# Fitting a helical minibinder to an isopropylmalate dehydratase subunit

A surface that mixes nonpolar side chains with arginine and lysine poses a chemical problem: a binder must cover the greasy parts while leaving the charges either paired or in water. Here the surface belongs to the small subunit of an archaeal 3-isopropylmalate dehydratase, and the binder is a two-helix protein of 69 residues.

Target sequence: MPEDRVEGRALIVGDNIDTDTIIPARYLHSTDPRELASHVFEDAPEIRRRLDALEKPVVIVAGRGFGYGSSREHAVLALKAAGVVAVVAESFHRIFYRNALNNGLVVLEAPGLRGRVRDGDYVEIDLSTGEIRVGGETVARARPMPGMLLELLRAGGLKEKLRELARAATPGHGSAGAPG

Starting binder: MNYGKLSDKEYKEYAKEVEKKFKKYLKQFKKDVKKILLEAKLTGNTNEEEIYKKIQEKFFELIDKLMEL

Modelled complex:
């Protein structure tokens, strides 16, 4: 990919947005993207209304503890299906962060961003430098992401990355066996 | 930490430190994956879903270590 950039309209949310808020537990029997997208933030109608009003793609800007709750990946899938290309938070719960990287959703820690961005602002993120820009001005900077994780995100997550490595190993018989 | 308060030089130095520490964990992850694949070969295990889950568990260990940096 020639650019390591992600951009979209900001959706500002608070602290401790849990996975049940993102996608209610009653929908966890589905992995259909259309179904998950139709119910994202269904039990947080103020957030859902603002999400619906925004042009896609969307960048969620959150506070501390984003993604607390269930270990299931449905919250990540629901956000992706709803047009969220990144979540930029002060901090993430460990399980959500792992699930996001596993499924190719960009997750960035950027303390200091909330309060410098409003709903609907167009946010541009350079993943290689960590710079987060609004209106051409750098307003925050994300924690550095190691290059292997950038490659993982570009591949669409761990499962897709392993499929790439398996394809590389199959055609020639001489490929190394290790991923990465 | 507020990464936006770092100068460009300080940020780049911090990023190099993160990358250096992560490489240690990545090296162990690669060893773990090689071991999983070798064991599958030696035992004739062709269950791709099971092998993926074992690799995923090691990946989560790697990411947990990154989050602690």
């Amino acid at each position: 990919m020639p650019e390591d950039r992600v951009e979209g309209r900001a959706l500002i949310v608070g602290d401790n947005i849990d996975t049940d808020t993102i996608i209610p537990a009653r929908y966890l029997h589905s992995t259909d993207p259309r179904e998950l997208a139709s119910h994202v933030f269904e039990d947080a109608p103020e957030i859902r209304r603002r999400l619906d009003a925004l042009e896609k793609p969307v960048v969620i800007v959150a506070g501390r503890g984003f993604g607390y709750g269930s270990s299931r990946e449905h919250a990540v899938l629901a956000l992706k299906a709803a047009g969220v290309v990144a979540v930029v938070a002060e901090s993430f719960h460990r399980i959500f962060y792992r699930n996001a990287l596993n499924n190719g959703l960009v997750v960035l820690e950027a303390p200091g961003l909330r309060g410098r961005v409003r709903d609907g602002d167009y946010v541009e993120i350079d993943l290689s430098t960590g710079e987060i820009r609004v209106g051409g001005e750098t307003v925050a900077r994300a924690r550095p992401m190691p290059g292997m994780l950038l490659e993982l995100l570009r591949a669409g997550g761990l499962k897709e990355k392993l499929r790439e490595l398996a394809r590389a190993a199959t055609p020639g018989h001489g490929s190394a066996g290790a991923p990465g | 930490m507020n990464y936006g308060k770092l100068s460009d030089k300080e940020y780049k130095e911090y990023a190099k430190e993160v990358e250096k520490k992560f490489k240690k964990y990545l090296k162990q992850f690669k060893k773990d994956v090689k071991k999983i694949l070798l064991e599958a070969k030696l035992t004739g295990n062709t269950n791709e879903e099971e092998i993926y889950k074992k690799i995923q568990e090691k990946f989560f260990e790697l990411i947990d270590k990154l989050m602690e940096l």

All structures are computer models, and every effect on binding is predicted from them, not measured. Each mutant is compared with the reference, the best design up to that point.

## Helix 1 and the target's proline loop

F29Y is predicted to leave binding about the same. The binder's Phe29 only grazes target Met148, and tyrosine brushes both Met148 and Leu158. The added hydroxyl finds no hydrogen-bond partner on the target, and the starting design remains the reference.

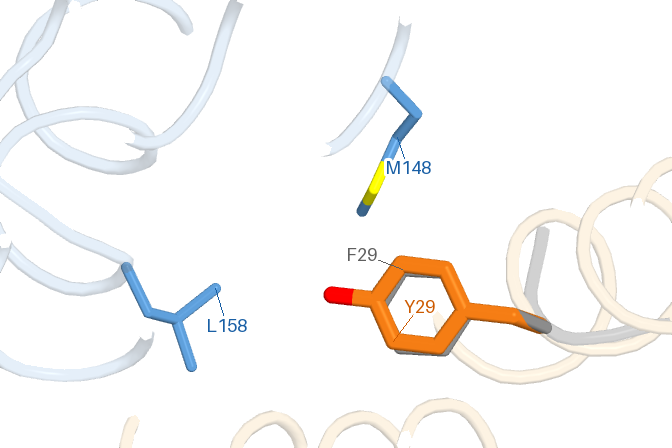
F29Y beside target Met148 and Leu158, with the old side chain in gray, the new one in orange and target residues in blue. Throughout, dashed lines are the polar contacts of just the one model drawn; the text follows the consensus of the predictions, so the two can differ.

V18A is predicted to impair binding and is discarded. The binder's Val18 lightly touches target Pro144 and Pro146, whereas alanine makes no lasting contact. Proline rings offer nonpolar surface, so removing two methyl groups probably leaves a gap beside them.

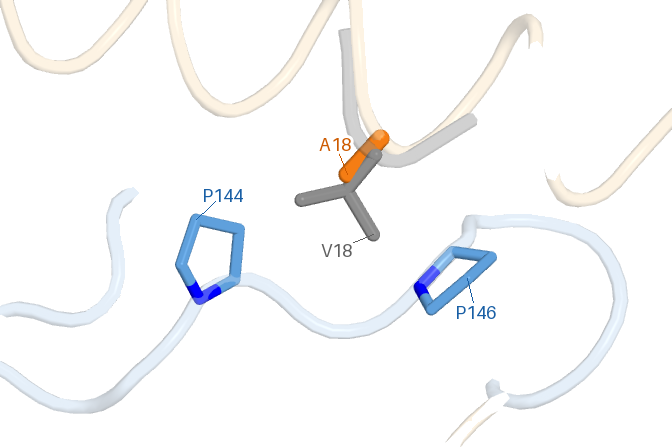
V18A with target Pro144 and Pro146.

## The two ends of helix 2

The L66Y mutant is predicted to bind better. Near the end of helix 2, the binder's Leu66 rests on target Pro146 and makes a backbone hydrogen bond with Arg143. Tyrosine keeps both, packs against target Tyr97, Arg143 and Leu149, and hydrogen-bonds to the backbone of Pro144. A broad ring with a polar tip seems well suited to this nonpolar recess edged by backbone. Elsewhere, binder Glu49 gains a salt bridge to target Lys159. This mutant becomes the reference.

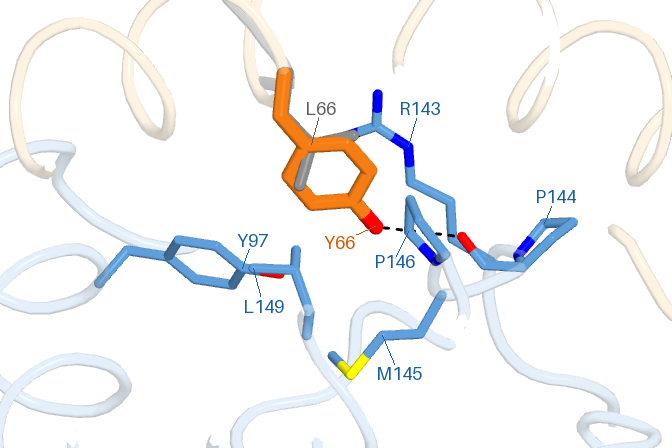
L66Y among target Tyr97, Arg143, Pro144, Pro146 and Leu149.

V18I+K20R+E48F is predicted to improve binding. At the start of helix 2, binder Glu48 has no stable target contact, but Phe48 lies against target Lys159, Leu162 and Arg163. Lysine and arginine have hydrocarbon stems that can support a ring. Binder Ile18 now packs on target Pro146, while position 20 stays out of contact. Either new packing interaction could account for the gain, and all three mutations pass into the reference.

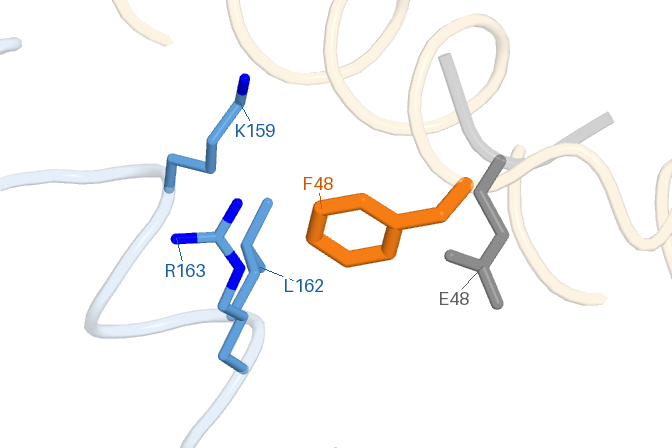
E48F with target Lys159, Leu162 and Arg163.

## The polar rim

With E68D, predicted binding hardly changes. The binder's Glu68 only skims target Arg94, whereas aspartate forms a salt bridge with it. An exposed ion pair may recover little more than the cost of displacing water, and the mutation is not kept.

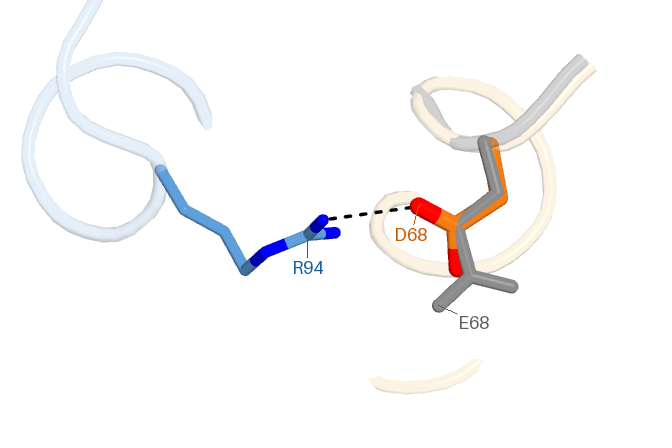
E68D beside target Arg94.

D8S+K53Q+Q56K is also predicted to be neutral. Serine at binder position 8 gives up a salt bridge to target Arg141 but removes a negative charge near Glu131, effects that may cancel. Binder position 53 makes no steady contact in either form, and Lys56 loses the glutamine's hydrogen bond to target Asn102. The reference stands.

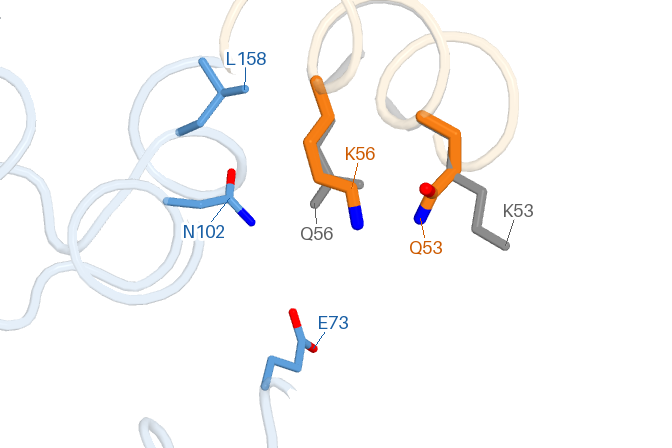
Q56K and K53Q with target Glu73, Asn102 and Leu158.

Q56K alone neither improves nor impairs predicted binding. Lysine still packs against target Asn102 and Leu158, as the binder's Gln56 does, so the lost hydrogen bond appears dispensable. Glutamine is retained.

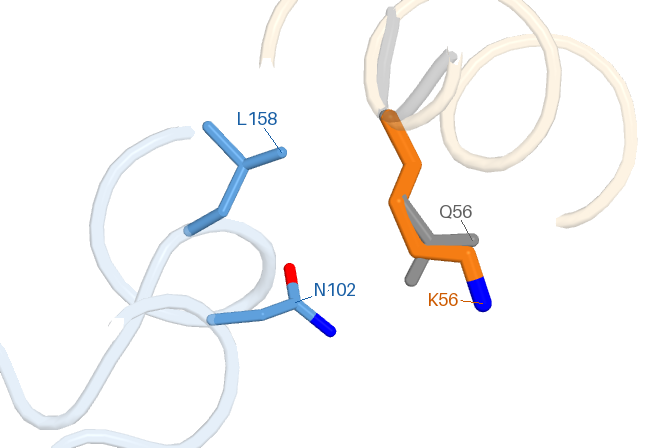
Q56K against target Asn102 and Leu158.

The D64E mutant is predicted to bind about as well as the reference. Binder Asp64 forms salt bridges with target Arg94 and Arg98. The longer glutamate pairs only with Arg98 but still packs on Arg94, which apparently suffices. Aspartate stays.

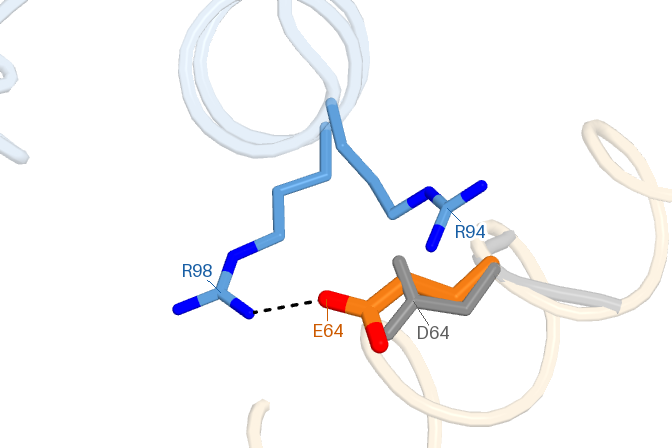
D64E with target Arg94 and Arg98.

## The termini, the turn and their neighbors

Y3I+Y52R+M67Q is predicted to bind worse and is dropped. In the binder's N-terminal loop, Ile3 loses the tyrosine's contacts with target Pro111 and Pro144. Binder Arg52 touches target Leu162 but gives up the hydrogen bond to Asn102 and the packing on Leu158 and Lys159. Binder Gln67 keeps target Tyr97 but loses Arg94. Nearby, binder Phe48 and Glu49 both lose hold of target Lys159, perhaps because Arg52 brings positive charge to a basic patch. No single mutation can be assigned the blame.

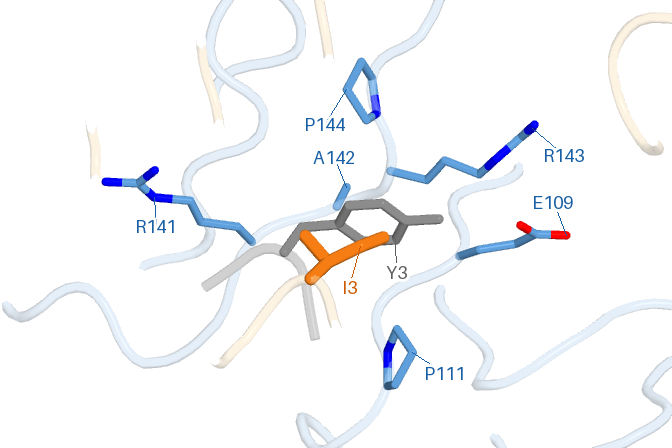
Y3I with target Pro111, Arg141, Ala142, Arg143 and Pro144.

E68Y has little predicted effect and is set aside. Tyrosine loses the glutamate's faint contact with target Arg94 and finds no other partner, so its ring adds nothing to the interface.

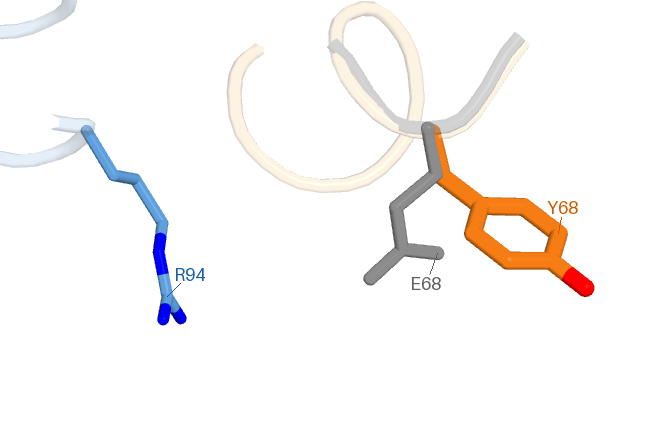
E68Y near target Arg94.

Predicted binding is likewise unchanged by N47D, in the turn between the binder's helices. Neither asparagine nor aspartate maintains contact with the target, leaving the new charge with nothing there to pair with. The reference keeps Asn47.

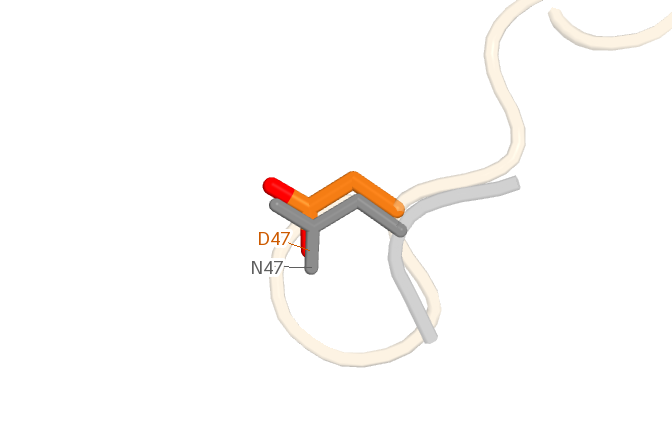
N47D, with no target residue close enough to be drawn.

For M67R, the prediction again matches the reference. The binder's Met67 packs on target Arg94 and Tyr97. Arginine keeps Tyr97, forms a salt bridge with Glu109 and hydrogen-bonds to the backbone of Phe92. These gains may be offset by the lost Arg94 packing and the cost of desolvating a charge. Methionine remains.

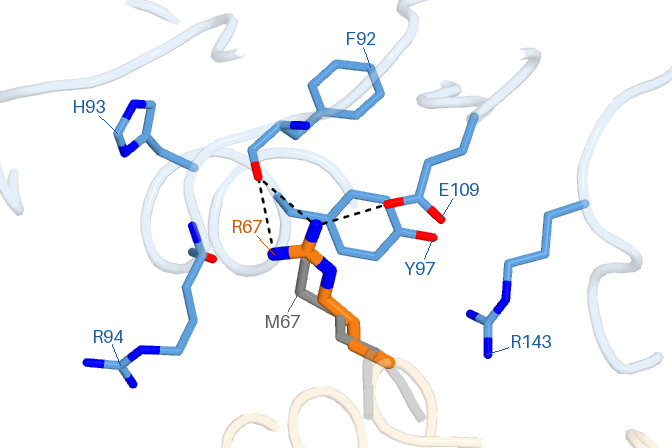
M67R among target Phe92, Arg94, Tyr97 and Glu109.

K27E+Q56K+E68G makes no clear difference to predicted binding and is not adopted. The charge reversal at binder position 27 lies outside the interface, Lys56 again packs on target Asn102 and Leu158, and Gly68 loses only a glancing contact with target Arg94.

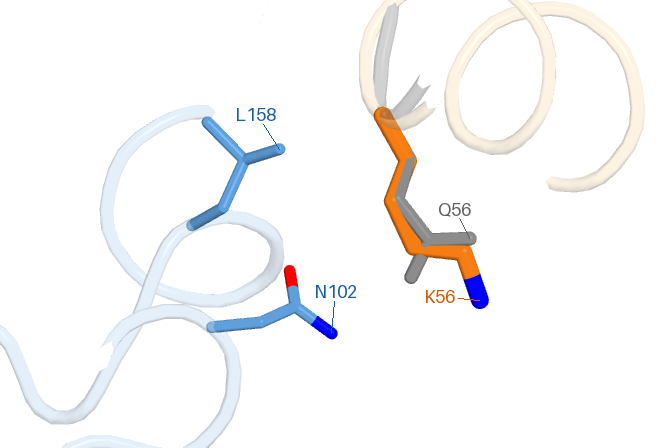
Q56K, from the triple mutant, with target Asn102 and Leu158.

E68N is predicted to bind much as the reference does, although asparagine hydrogen-bonds to target Arg94. Glu68 stays, but the similar results with aspartate, tyrosine, glycine and asparagine suggest that this binder position contributes little.

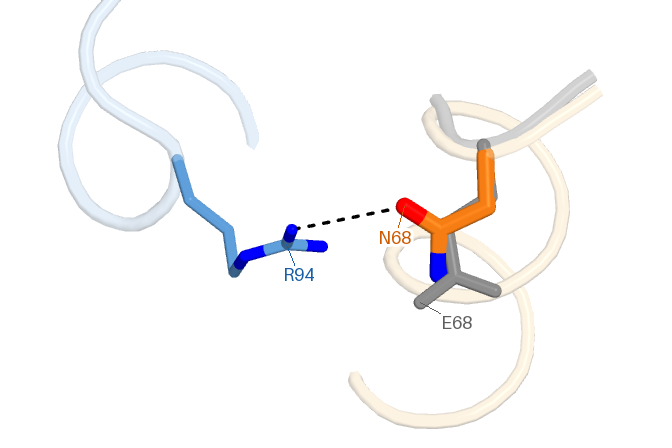
E68N beside target Arg94.

N2D+E19K+L69I leaves predicted binding level and is passed over. Binder Asp2 trades light contacts with target Pro111 and Gly112 for a salt bridge to Arg116. Binder Lys19 loses the glutamate's packing on target Pro146 and its hydrogen bond to the Gly147 backbone, while Ile69, like leucine, just brushes target Arg143. The gain and losses may balance, or each may be small.

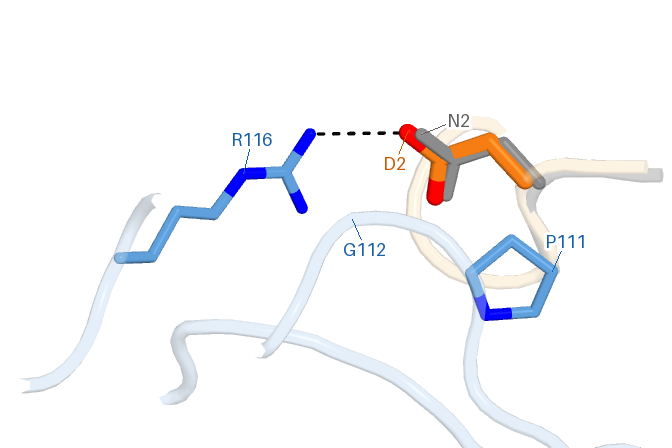
N2D with target Pro111, Gly112 and Arg116.

## The aromatic contacts

Y11I+F48E+Y66R is predicted to impair binding severely. Binder Tyr11 hydrogen-bonds to the backbone of target Thr129 and Ala142 and packs on Thr129, Arg141 and Pro144; isoleucine keeps only the Arg141 contact. Binder Glu48 abandons the target's Lys159, Leu162 and Arg163 patch. Binder Arg66 preserves the tyrosine's hydrogen bonds, but loses target Tyr97 and places a positive charge beside Arg143. Lost ring packing and charge repulsion are plausible causes, though their shares cannot be separated. The mutant is rejected.

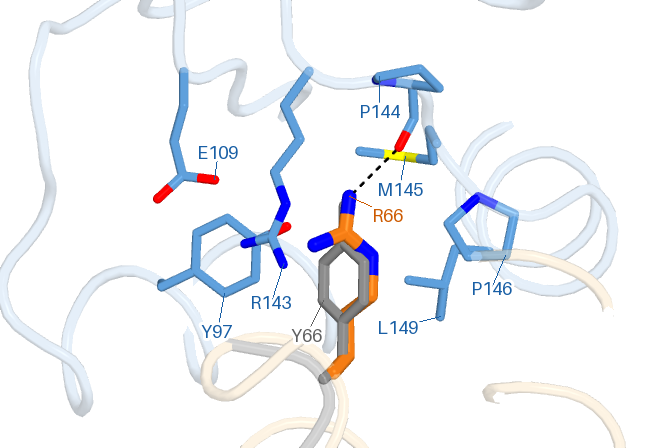
Y66R among target Tyr97, Arg143, Pro144, Pro146 and Leu149.

The E19M+F48W+D64E mutant is predicted to bind worse. Binder Trp48 moves from the phenylalanine's site to target Ala166 and Ala176. Binder Tyr52 and Ile55 lose target Leu158, and the salt bridge from binder Glu49 to target Lys159 disappears. Binder Met19 keeps target Pro146 but not the hydrogen bond to Gly147, and Glu64 again pairs only with target Arg98. Because D64E alone is neutral and E19K is tolerated in another combination, the bulky tryptophan is the likeliest cause, although it is not tested alone. The reference is unchanged.

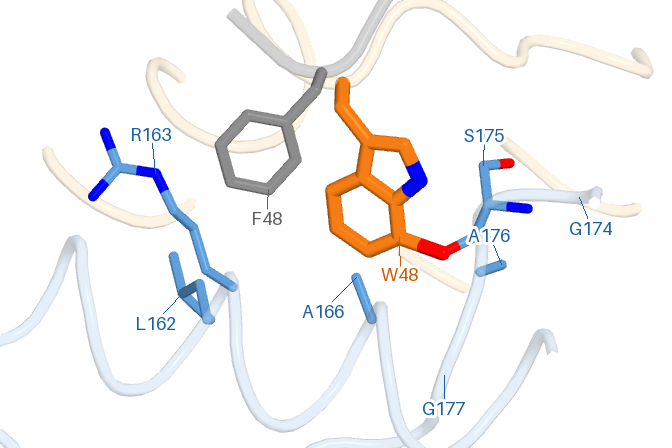
F48W with target Leu162, Arg163, Ala166 and Ala176.

## What the target asks of a binder

The best design carries V18I+K20R+E48F+L66Y. Its interface is modelled with confidence, and it is predicted to bind far better than the starting design.

Final binder: MNYGKLSDKEYKEYAKEIERKFKKYLKQFKKDVKKILLEAKLTGNTNFEEIYKKIQEKFFELIDKYMEL

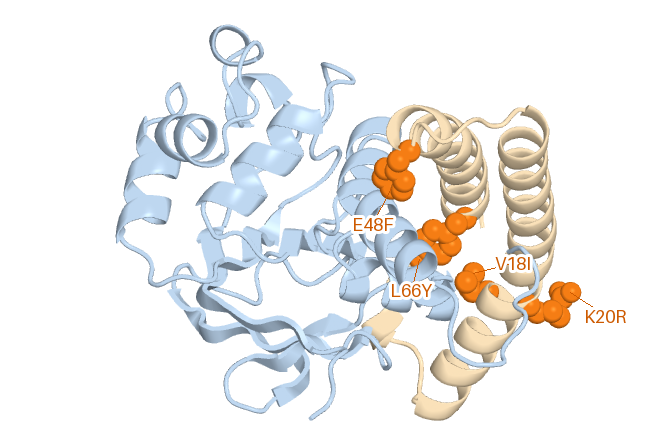
The final complex, with the target in pale blue, the binder in pale orange and side chains that differ from the start as orange spheres.

The predictions favor close packing along the target's proline loop and adjoining helices. The clearest case is tyrosine at binder position 66, which spans target Tyr97, Pro146 and Leu149 while reaching the loop backbone. Binder position 18 suits a branched nonpolar side chain against the prolines. Mutant combinations also support phenylalanine at 48 and tyrosines at 3, 11 and 52. The binder's Phe22, Phe59, Phe60 and Ile63 complete the modelled core, though none is varied.

At the rim, either acid serves at binder position 64, and positions 56, 67 and 68 tolerate the changes tried. Extra salt bridges or hydrogen bonds at 67 and 68 bring no predicted gain. The predictions argue against shrinking position 18 and, less directly, against replacing the interface tyrosines, enlarging position 48 to tryptophan, or putting arginine at 52 or 66 beside the target's own positive charges.